User: The target is the large ribosomal subunit protein mL53 from Yarrowia: MITKYFTNIAVQFKASSAGAHTARTFLAAIPLSAKTGGTKIVAKVLPEAGNGEDKIEVKFKDGHVIKVDPKLGKFVDLSRQFDSHSQKLKIAEKIDA

The starting binder is a nanobody: QVQLQESGGGLVQTGGSLRLSCKASGRSFIILAMAWSRQAPGKQREFVASIIWVNGRTYYSGSVKGRFTVSRDNAKETVYLQMNDLKPEDSAVYYCAAKVLERGPDPYELAEYWGRGTQVTVSS

Predicted starting complex, target first:
């Protein structure tokens, strides 16, 4: 998973939800270098009884936001979605060089 | 805060085996992954093995693949490193590391912790 072009990562999930496995896998895949490189990374464990929904949200350096429901996909599919936008930004960076 | 305590290091003959343990303890944390790294005198710390906590998936450096096995006990919040067919070049201080979500001033934050290390010495 390419994290170079992320500015913000927000993850929220209920511990017992179907999406919790994917959310935890996603968080485990984030290198610490992303945090030290300036990406703000936060997680929220939602109350089981509340109205909160599972969410993985990534904001990119161009201001683009991708929001996904971790119940609706496997980590590999979510990672590909984020990498698709990162590749656009990588191409734009090369053109400016 | 999370504290990591390694154990199981010692002196062993070439071809021997050791099992390292590392227990995570502390207040209000969720383990995402645990890992073993090692550092020999005068060398940089190098990755040895890791395990993703939620699914048990493992990763190994090429130098230890097939000889070392990383495993976990979820209930004890403990990672293990079984080291077989030990060689003199495996001699190092072995460090445990954990990637966690820890409770800060709402929400949780991603953090990494390291243990103090345990010495493994393989004699020829």
């Amino acid at each position: 998973m390419i994290t170079k072009y992320f500015t913000n990562i927000a993850v929220q999930f209920k511990a017992s939800s179907a999406g919790a496995h994917t959310a935890r896998t996603f968080l485990a895949a984030i290198p610490l270098s992303a945090k030290t490189g300036g990406t703000k990374i936060v997680a929220k464990v939602l109350p089981e009884a509340g109205n909160g929904e599972d969410k993985i949200e990534v904001k990119f350096k161009d201001g683009h936001v991708i929001k996904v429901d971790p119940k609706l996909g496997k980590f590999v599919d979510l990672s590909r979605q984020f990498d698709s936008h990162s590749q656009k930004l990588k191409i734009a960076e090369k053109i400016d060089a | 805060q999370v504290q990591l305590q390694e154990s199981g290091g010692g002196l062993v003959q070439t071809g021997g085996s050791l099992r390292l343990s590392c227990k995570a303890s502390g207040r209000s944390f969720i383990i995402l992954a645990m890992a073993w790294s090692r550092q020999a005198p005068g060398k940089q710390r190098e990755f040895v093995a890791s395990i993703i906590w939620v699914n048990g998936r493992t990763y190994y450096s090429g130098s230890v693949k097939g000889r070392f096995t990383v495993s976990r006990d979820n209930a004890k919040e403990t990672v293990y490193l079984q080291m077989n067919d030990l060689k003199p070049e495996d001699s190092a201080v072995y460090y445990c590391a954990a990637k966690v979500l820890e409770r800060g001033p709402d929400p949780y934050e991603l953090a990494e912790y390291w243990g103090r290390g345990t010495q493994v010495t393989v004699s020829s």

Where does it sit?

Model: The target site comprises helical residues H21, R24, T25, L27, A28, L32 and K35, loop residues I30 and P31, and a strand from I41 to V45. Numbering runs sequentially along each chain, with no antibody scheme. All structures and outcomes here are computed, and none is confirmed by experiment.

User: Binder V54, in CDR2, rests against target H21 and R24. Binder L110, in CDR3, nestles against target I30 and I41, and its backbone hydrogen-bonds to target K35. Evaluate the effect of V54I with L110G.

Model: Predicted affinity falls sharply from the start, and the mutant has no reliable placement. Glycine removes a hydrophobic side chain while isoleucine adds bulk, so either swap could be responsible.

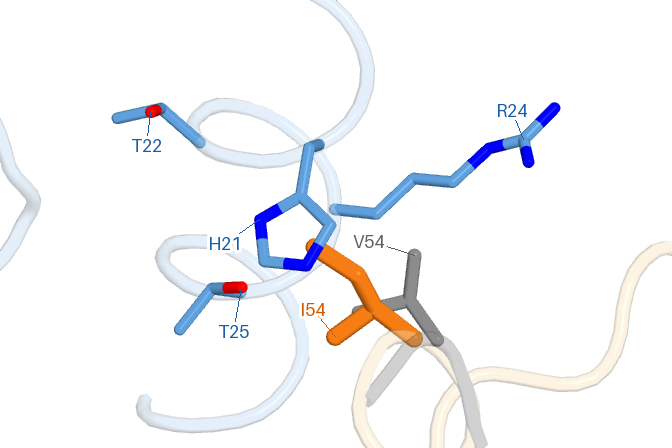
V54I overlaid on the earlier pose near target H21, T22, R24 and T25, with the old side chain gray, the new one orange and target residues blue. Throughout, dashed lines are the polar contacts of just the one model drawn; the discussion ignores those that don't recur across predictions.

User: Binder A33, in CDR1, has no consistent target contact. Is binding gained or reduced with A33I?

Model: Greatly reduced, in the prediction, and the docking becomes uncertain. No lost contact explains it; a branched side chain may crowd the nanobody's own loops.

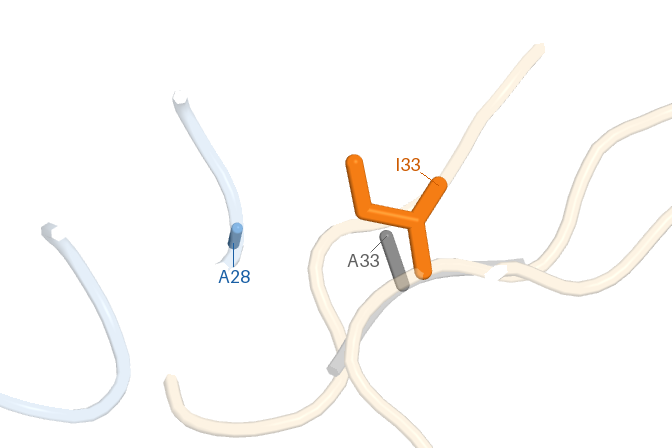
A33I near target A28.

User: Binder L101, in CDR3, lies against target L27 and A43. Before I order L101Y, does it hurt binding?

Model: Yes, predicted binding suffers badly, with no dependable pose. This nonpolar spot between helix and strand may be too tight for tyrosine's ring and hydroxyl.

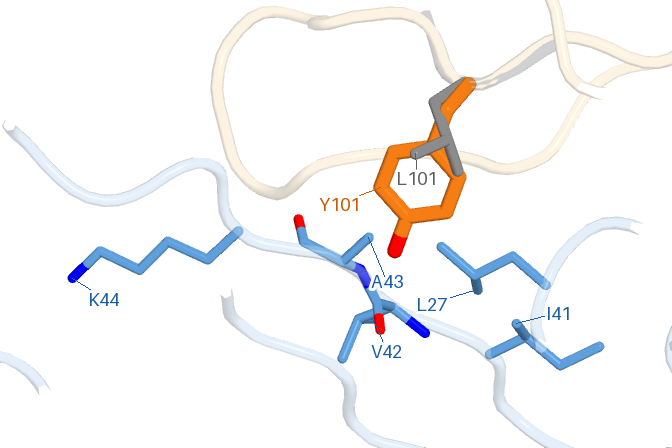
L101Y overlaid on the earlier pose near target L27 and I41 to K44.

User: Binder E112, in CDR3, leans on target L32. Does the E112D mutant bind better or worse than the running best?

Model: Neither; it is predicted to be about the same. The shorter acid still reaches target L32, though binder K99 loses its hydrogen bond to the target A28 backbone. The starting design remains the running best.

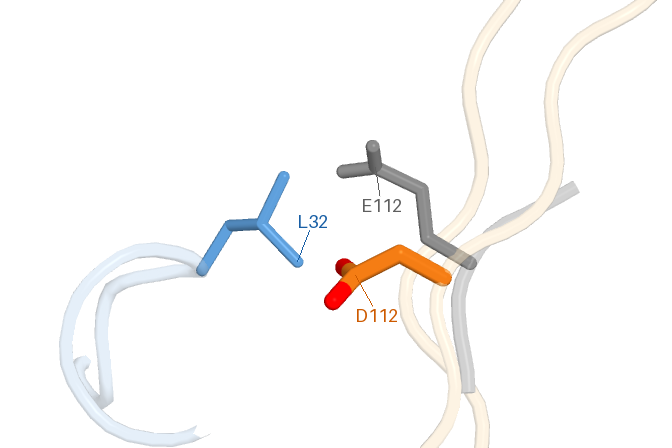
E112D beside target L32.

User: Neither binder T58, in CDR2, nor A111, in CDR3, touches the target consistently. Should I expect T58A with A111Y to boost binding?

Model: Yes, a boost is predicted, and this mutant becomes the running best. A58 still makes no regular contact, and Y111 only grazes target K35. That explains little, and neither swap can be credited alone.

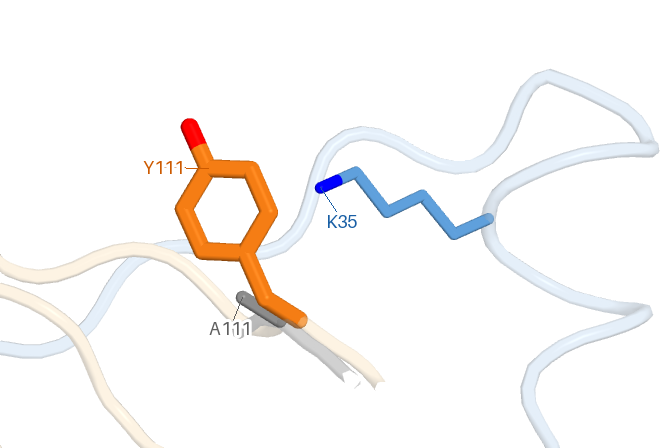
A111Y beside target K35.

User: Binder L32, in CDR1, sits against target L27 and A28. Does L32P tend to improve or spoil binding?

Model: It is predicted to spoil it severely, leaving no trustworthy pose. Proline probably gives up leucine's reach to this hydrophobic patch, and may also distort the loop.

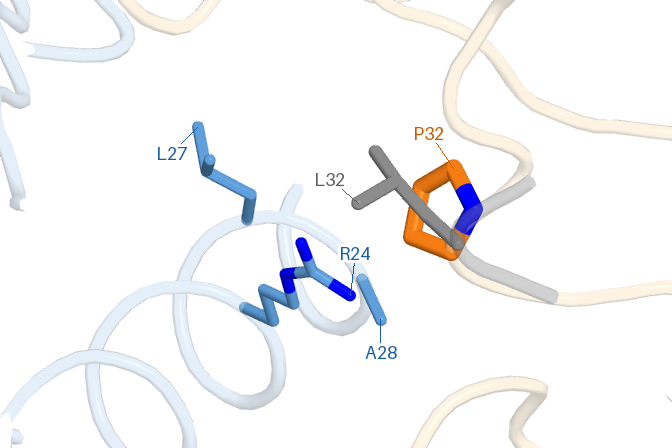
L32P overlaid on the earlier pose near target R24, L27 and A28.

User: Back to binder V54, which contacts target H21 and R24. Evaluate V54G.

Model: Predicted affinity decreases, and the binder's position is uncertain. Glycine has no side chain to lay against the histidine ring or arginine's carbon stem, which likely costs packing.

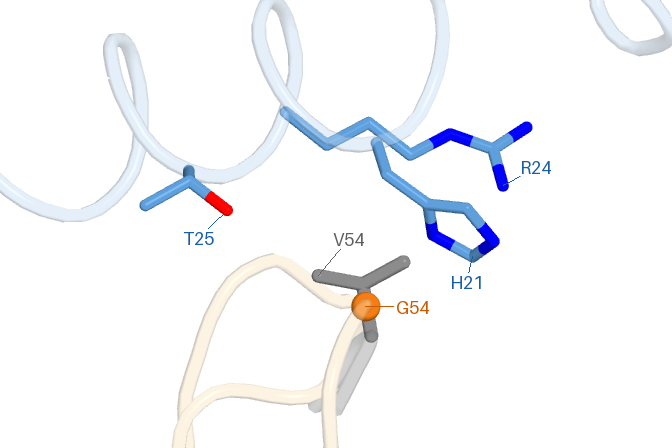
V54G near target H21, R24 and T25.

User: And at that same valine, is binding gained or reduced with V54P?

Model: Reduced, as modelled. Proline keeps the contact with target R24 but loses H21. Together with the glycine result, this suggests that valine's value lies in covering both.

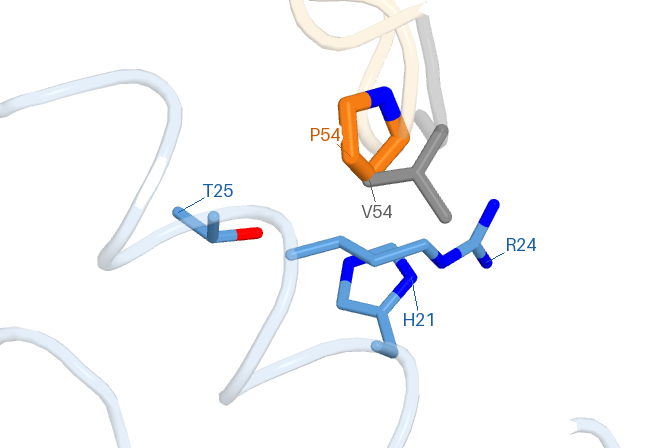
V54P near target H21, R24 and T25.

User: Binder N55, in CDR2, only brushes target H21 and T25 in the running best. Would N55H hurt binding?

Model: No, it is predicted to help, and it joins T58A and A111Y in the running best. Histidine touches the same two residues just as lightly, so the contacts leave the gain unexplained. Its ring may offer target H21 a broader surface.

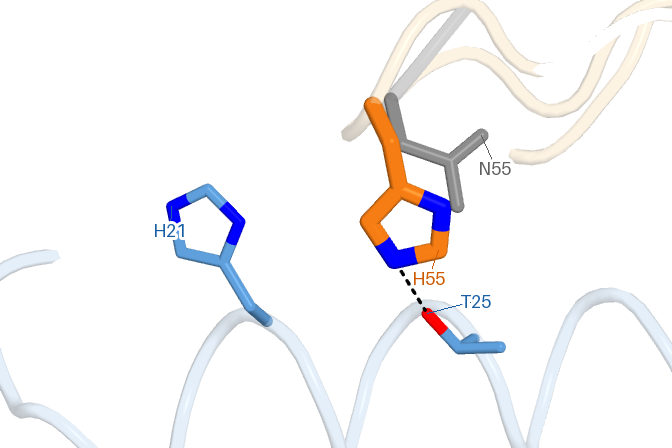
N55H beside target H21 and T25.

User: Binder I30, in CDR1, skims target R24 and V45, while binder L110 fits against target I30 and I41. Is I30D with L110F better or worse than the running best?

Model: Far worse, by prediction. Binder D30 forms a salt bridge with target R24, and binder D106 gains packing and a salt bridge with target K44. F110 keeps the backbone bond to target K35 but loses both hydrophobic contacts. Exposed salt bridges may be poor compensation for that packing, though the swaps cannot be separated.

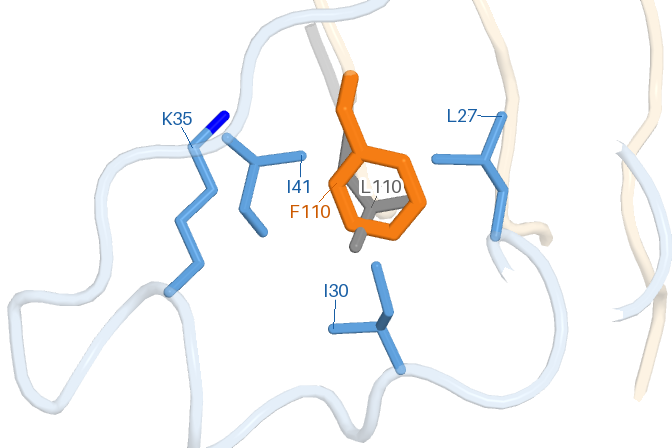
L110F near target L27, I30, K35 and I41.

User: Binder E109, in CDR3, makes faint contact with target K35 and I41. Should I expect a boost from E109F?

Model: No, expect a decline. The phenylalanine settles against target V42 instead. Perhaps that contact is worth less than having a negative charge near target K35.

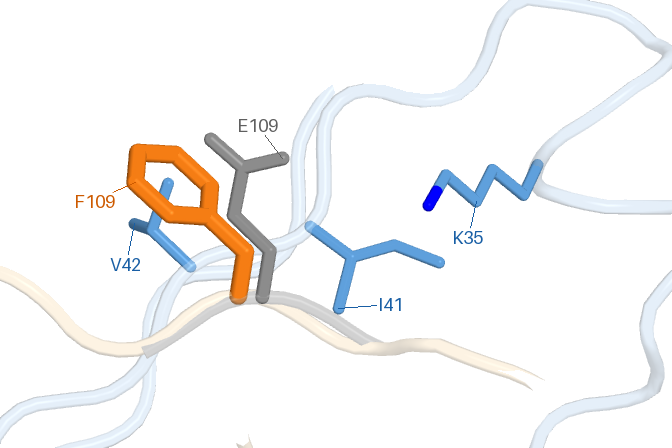
E109F near target K35, I41 and V42.

User: Does L110R, replacing the binder leucine that meets target I30 and I41, improve or spoil binding?

Model: It spoils predicted binding heavily, and no convincing pose emerges. Arginine brings a charge to two isoleucines and lies near the positive target K35, probably a poor match on both counts.

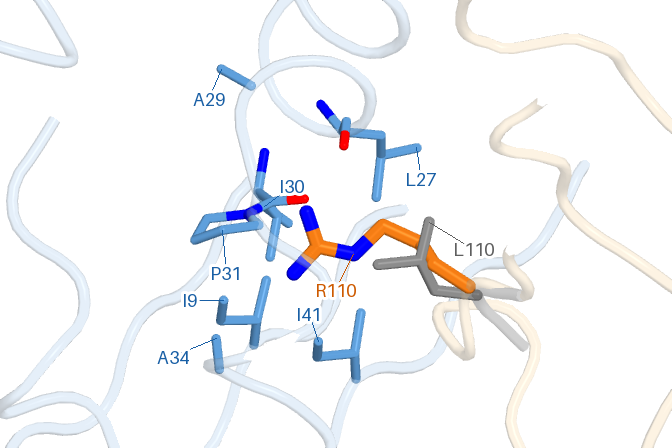
L110R overlaid on the earlier pose near target I9, L27, A29, I30, P31, A34 and I41.

User: Evaluate L32I, at the binder leucine that covers target L27 and A28.

Model: Computed affinity decreases. Isoleucine keeps both contacts, but its neighbors change: binder K99 gains packing with target L32 and loses it with A28, and binder L110 loses contact with target I30. Branching closer to the backbone may shift the fit, so shape seems to matter here, as proline also suggests.

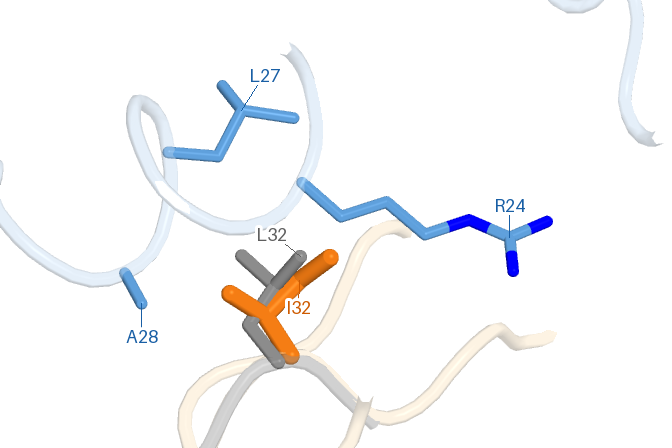
L32I near target R24, L27 and A28.

User: Binder I30 has only glancing contact with target R24 and V45. Is binding gained or reduced with I30F?

Model: The prediction is reduced binding. The ring makes firmer contact with target V45, so the contacts do not account for the loss. The native isoleucine may help shape CDR1.

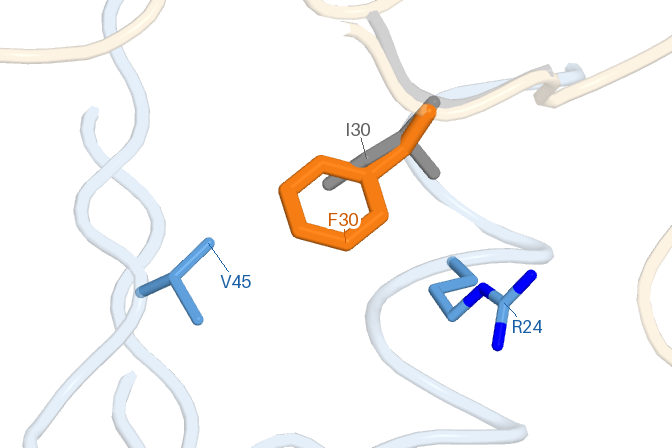
I30F near target R24 and V45.

User: Before I order L110I, does it hurt to put an isomer of that binder leucine against target I30 and I41?

Model: Yes, modelled binding suffers greatly. Isoleucine retains target I41 and the backbone bond to K35, and binder E109 gains a salt bridge with K35, but the contact with target I30 disappears. Hydrophobicity alone seems insufficient: leucine's shape apparently lets it span both target isoleucines.

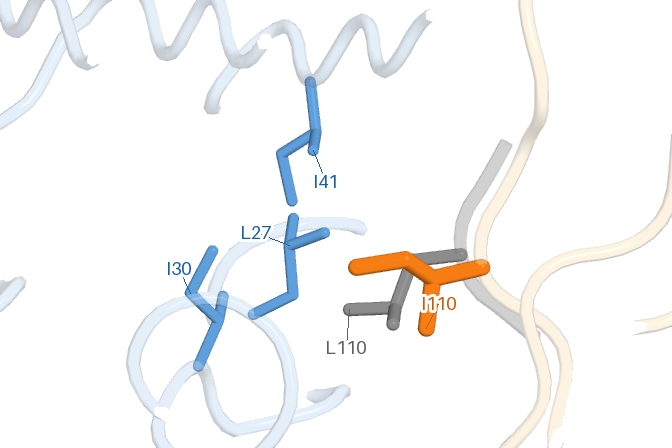
L110I near target L27, I30 and I41.

User: Binder P107, in CDR3, rests on target V42. Does the P107A mutant bind better or worse than the running best?

Model: Better; predicted binding improves, and P107A is carried forward with the three swaps already kept. Alanine still meets target V42, so no new contact explains this. Removing proline's constraint may let binder Y108, next door, align more easily with the target strand.

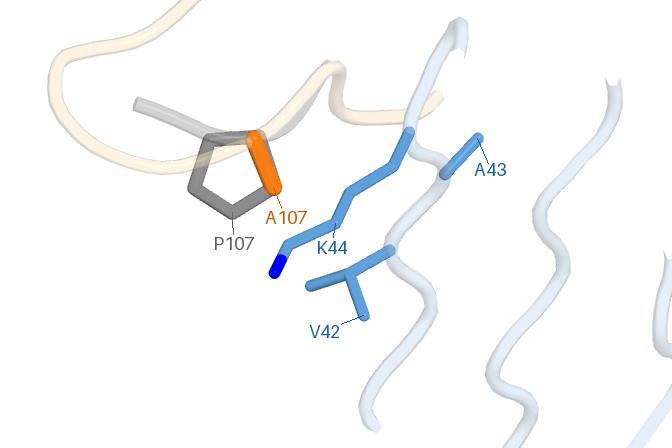
P107A beside target V42, A43 and K44.

User: Binder Y108 pairs backbone to backbone with target A43 and lies against A43 and V45. Binder L110 spans target I30 and I41. Should I expect Y108R with L110A to boost binding?

Model: No, expect a steep decline, with no credible pose. Arginine puts a charge on a nonpolar surface, and alanine is probably too short to span the isoleucines. Their separate costs are unknown.

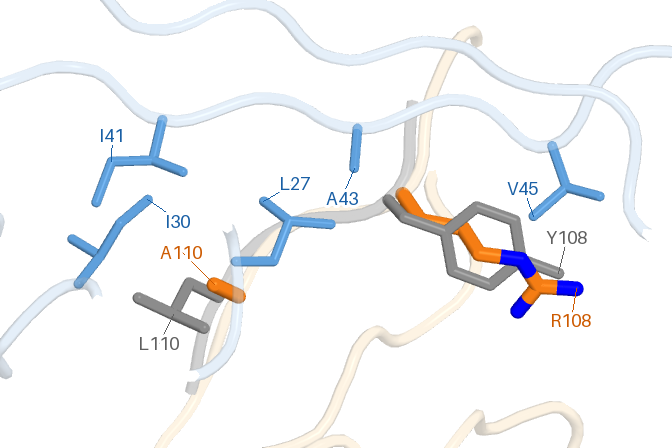
Y108R and L110A near target L27, I30, I41, A43 and V45.

User: Binder H55 now sits against target H21, and binder L101 against target L27 and A43. Does H55S with L101W tend to improve or spoil binding?

Model: It is predicted to spoil it drastically, and the placement is unreliable. Tryptophan may overfill the spot, as tyrosine seems to, but losing the histidine ring could also contribute.

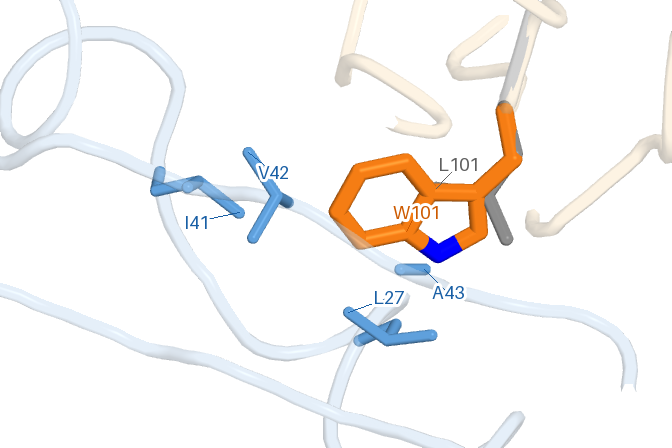
L101W overlaid on the earlier pose near target L27, I41, V42 and A43.

User: Which design is best overall?

Model: The mutant carrying N55H, T58A, P107A and A111Y: QVQLQESGGGLVQTGGSLRLSCKASGRSFIILAMAWSRQAPGKQREFVASIIWVHGRAYYSGSVKGRFTVSRDNAKETVYLQMNDLKPEDSAVYYCAAKVLERGPDAYELYEYWGRGTQVTVSS

Its predicted binding is far better than the start's, although the modelled interface is only moderately certain.

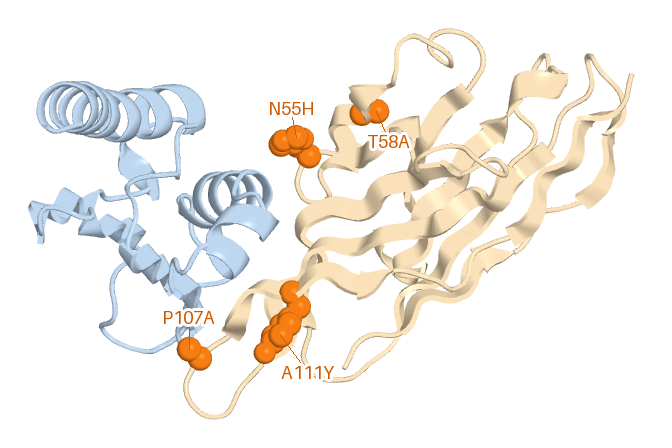
The final complex, with the target pale blue, the binder pale orange and side chains that differ from the start as orange spheres.

User: What does this target want from a binder?

Model: The predictions favor closely fitted aliphatic side chains across its helix and strand. On the binder, that means L110 against target I30 and I41, L101 against L27 and A43, L32 against R24, L27 and A28, and V54 against H21 and R24.

Hydrogen bonds accompany this packing: binder Y108 to the target A43 backbone, binder K99 to the target A28 and I30 backbone, and the backbones of binder I31 and L110 to target R24 and K35, respectively. None of these bonds is tested alone.

Around that core, the predictions favor binder H55, A107, and A58 together with Y111, and accept either acid at 112. They argue against bulk at binder 33, aromatic rings at 30, 101 and 109, glycine or proline at 54, and proline at 32. Even isoleucine is a poor substitute for leucine at binder 32 or 110, and new salt bridges do not rescue mutants that lose hydrophobic packing at 110.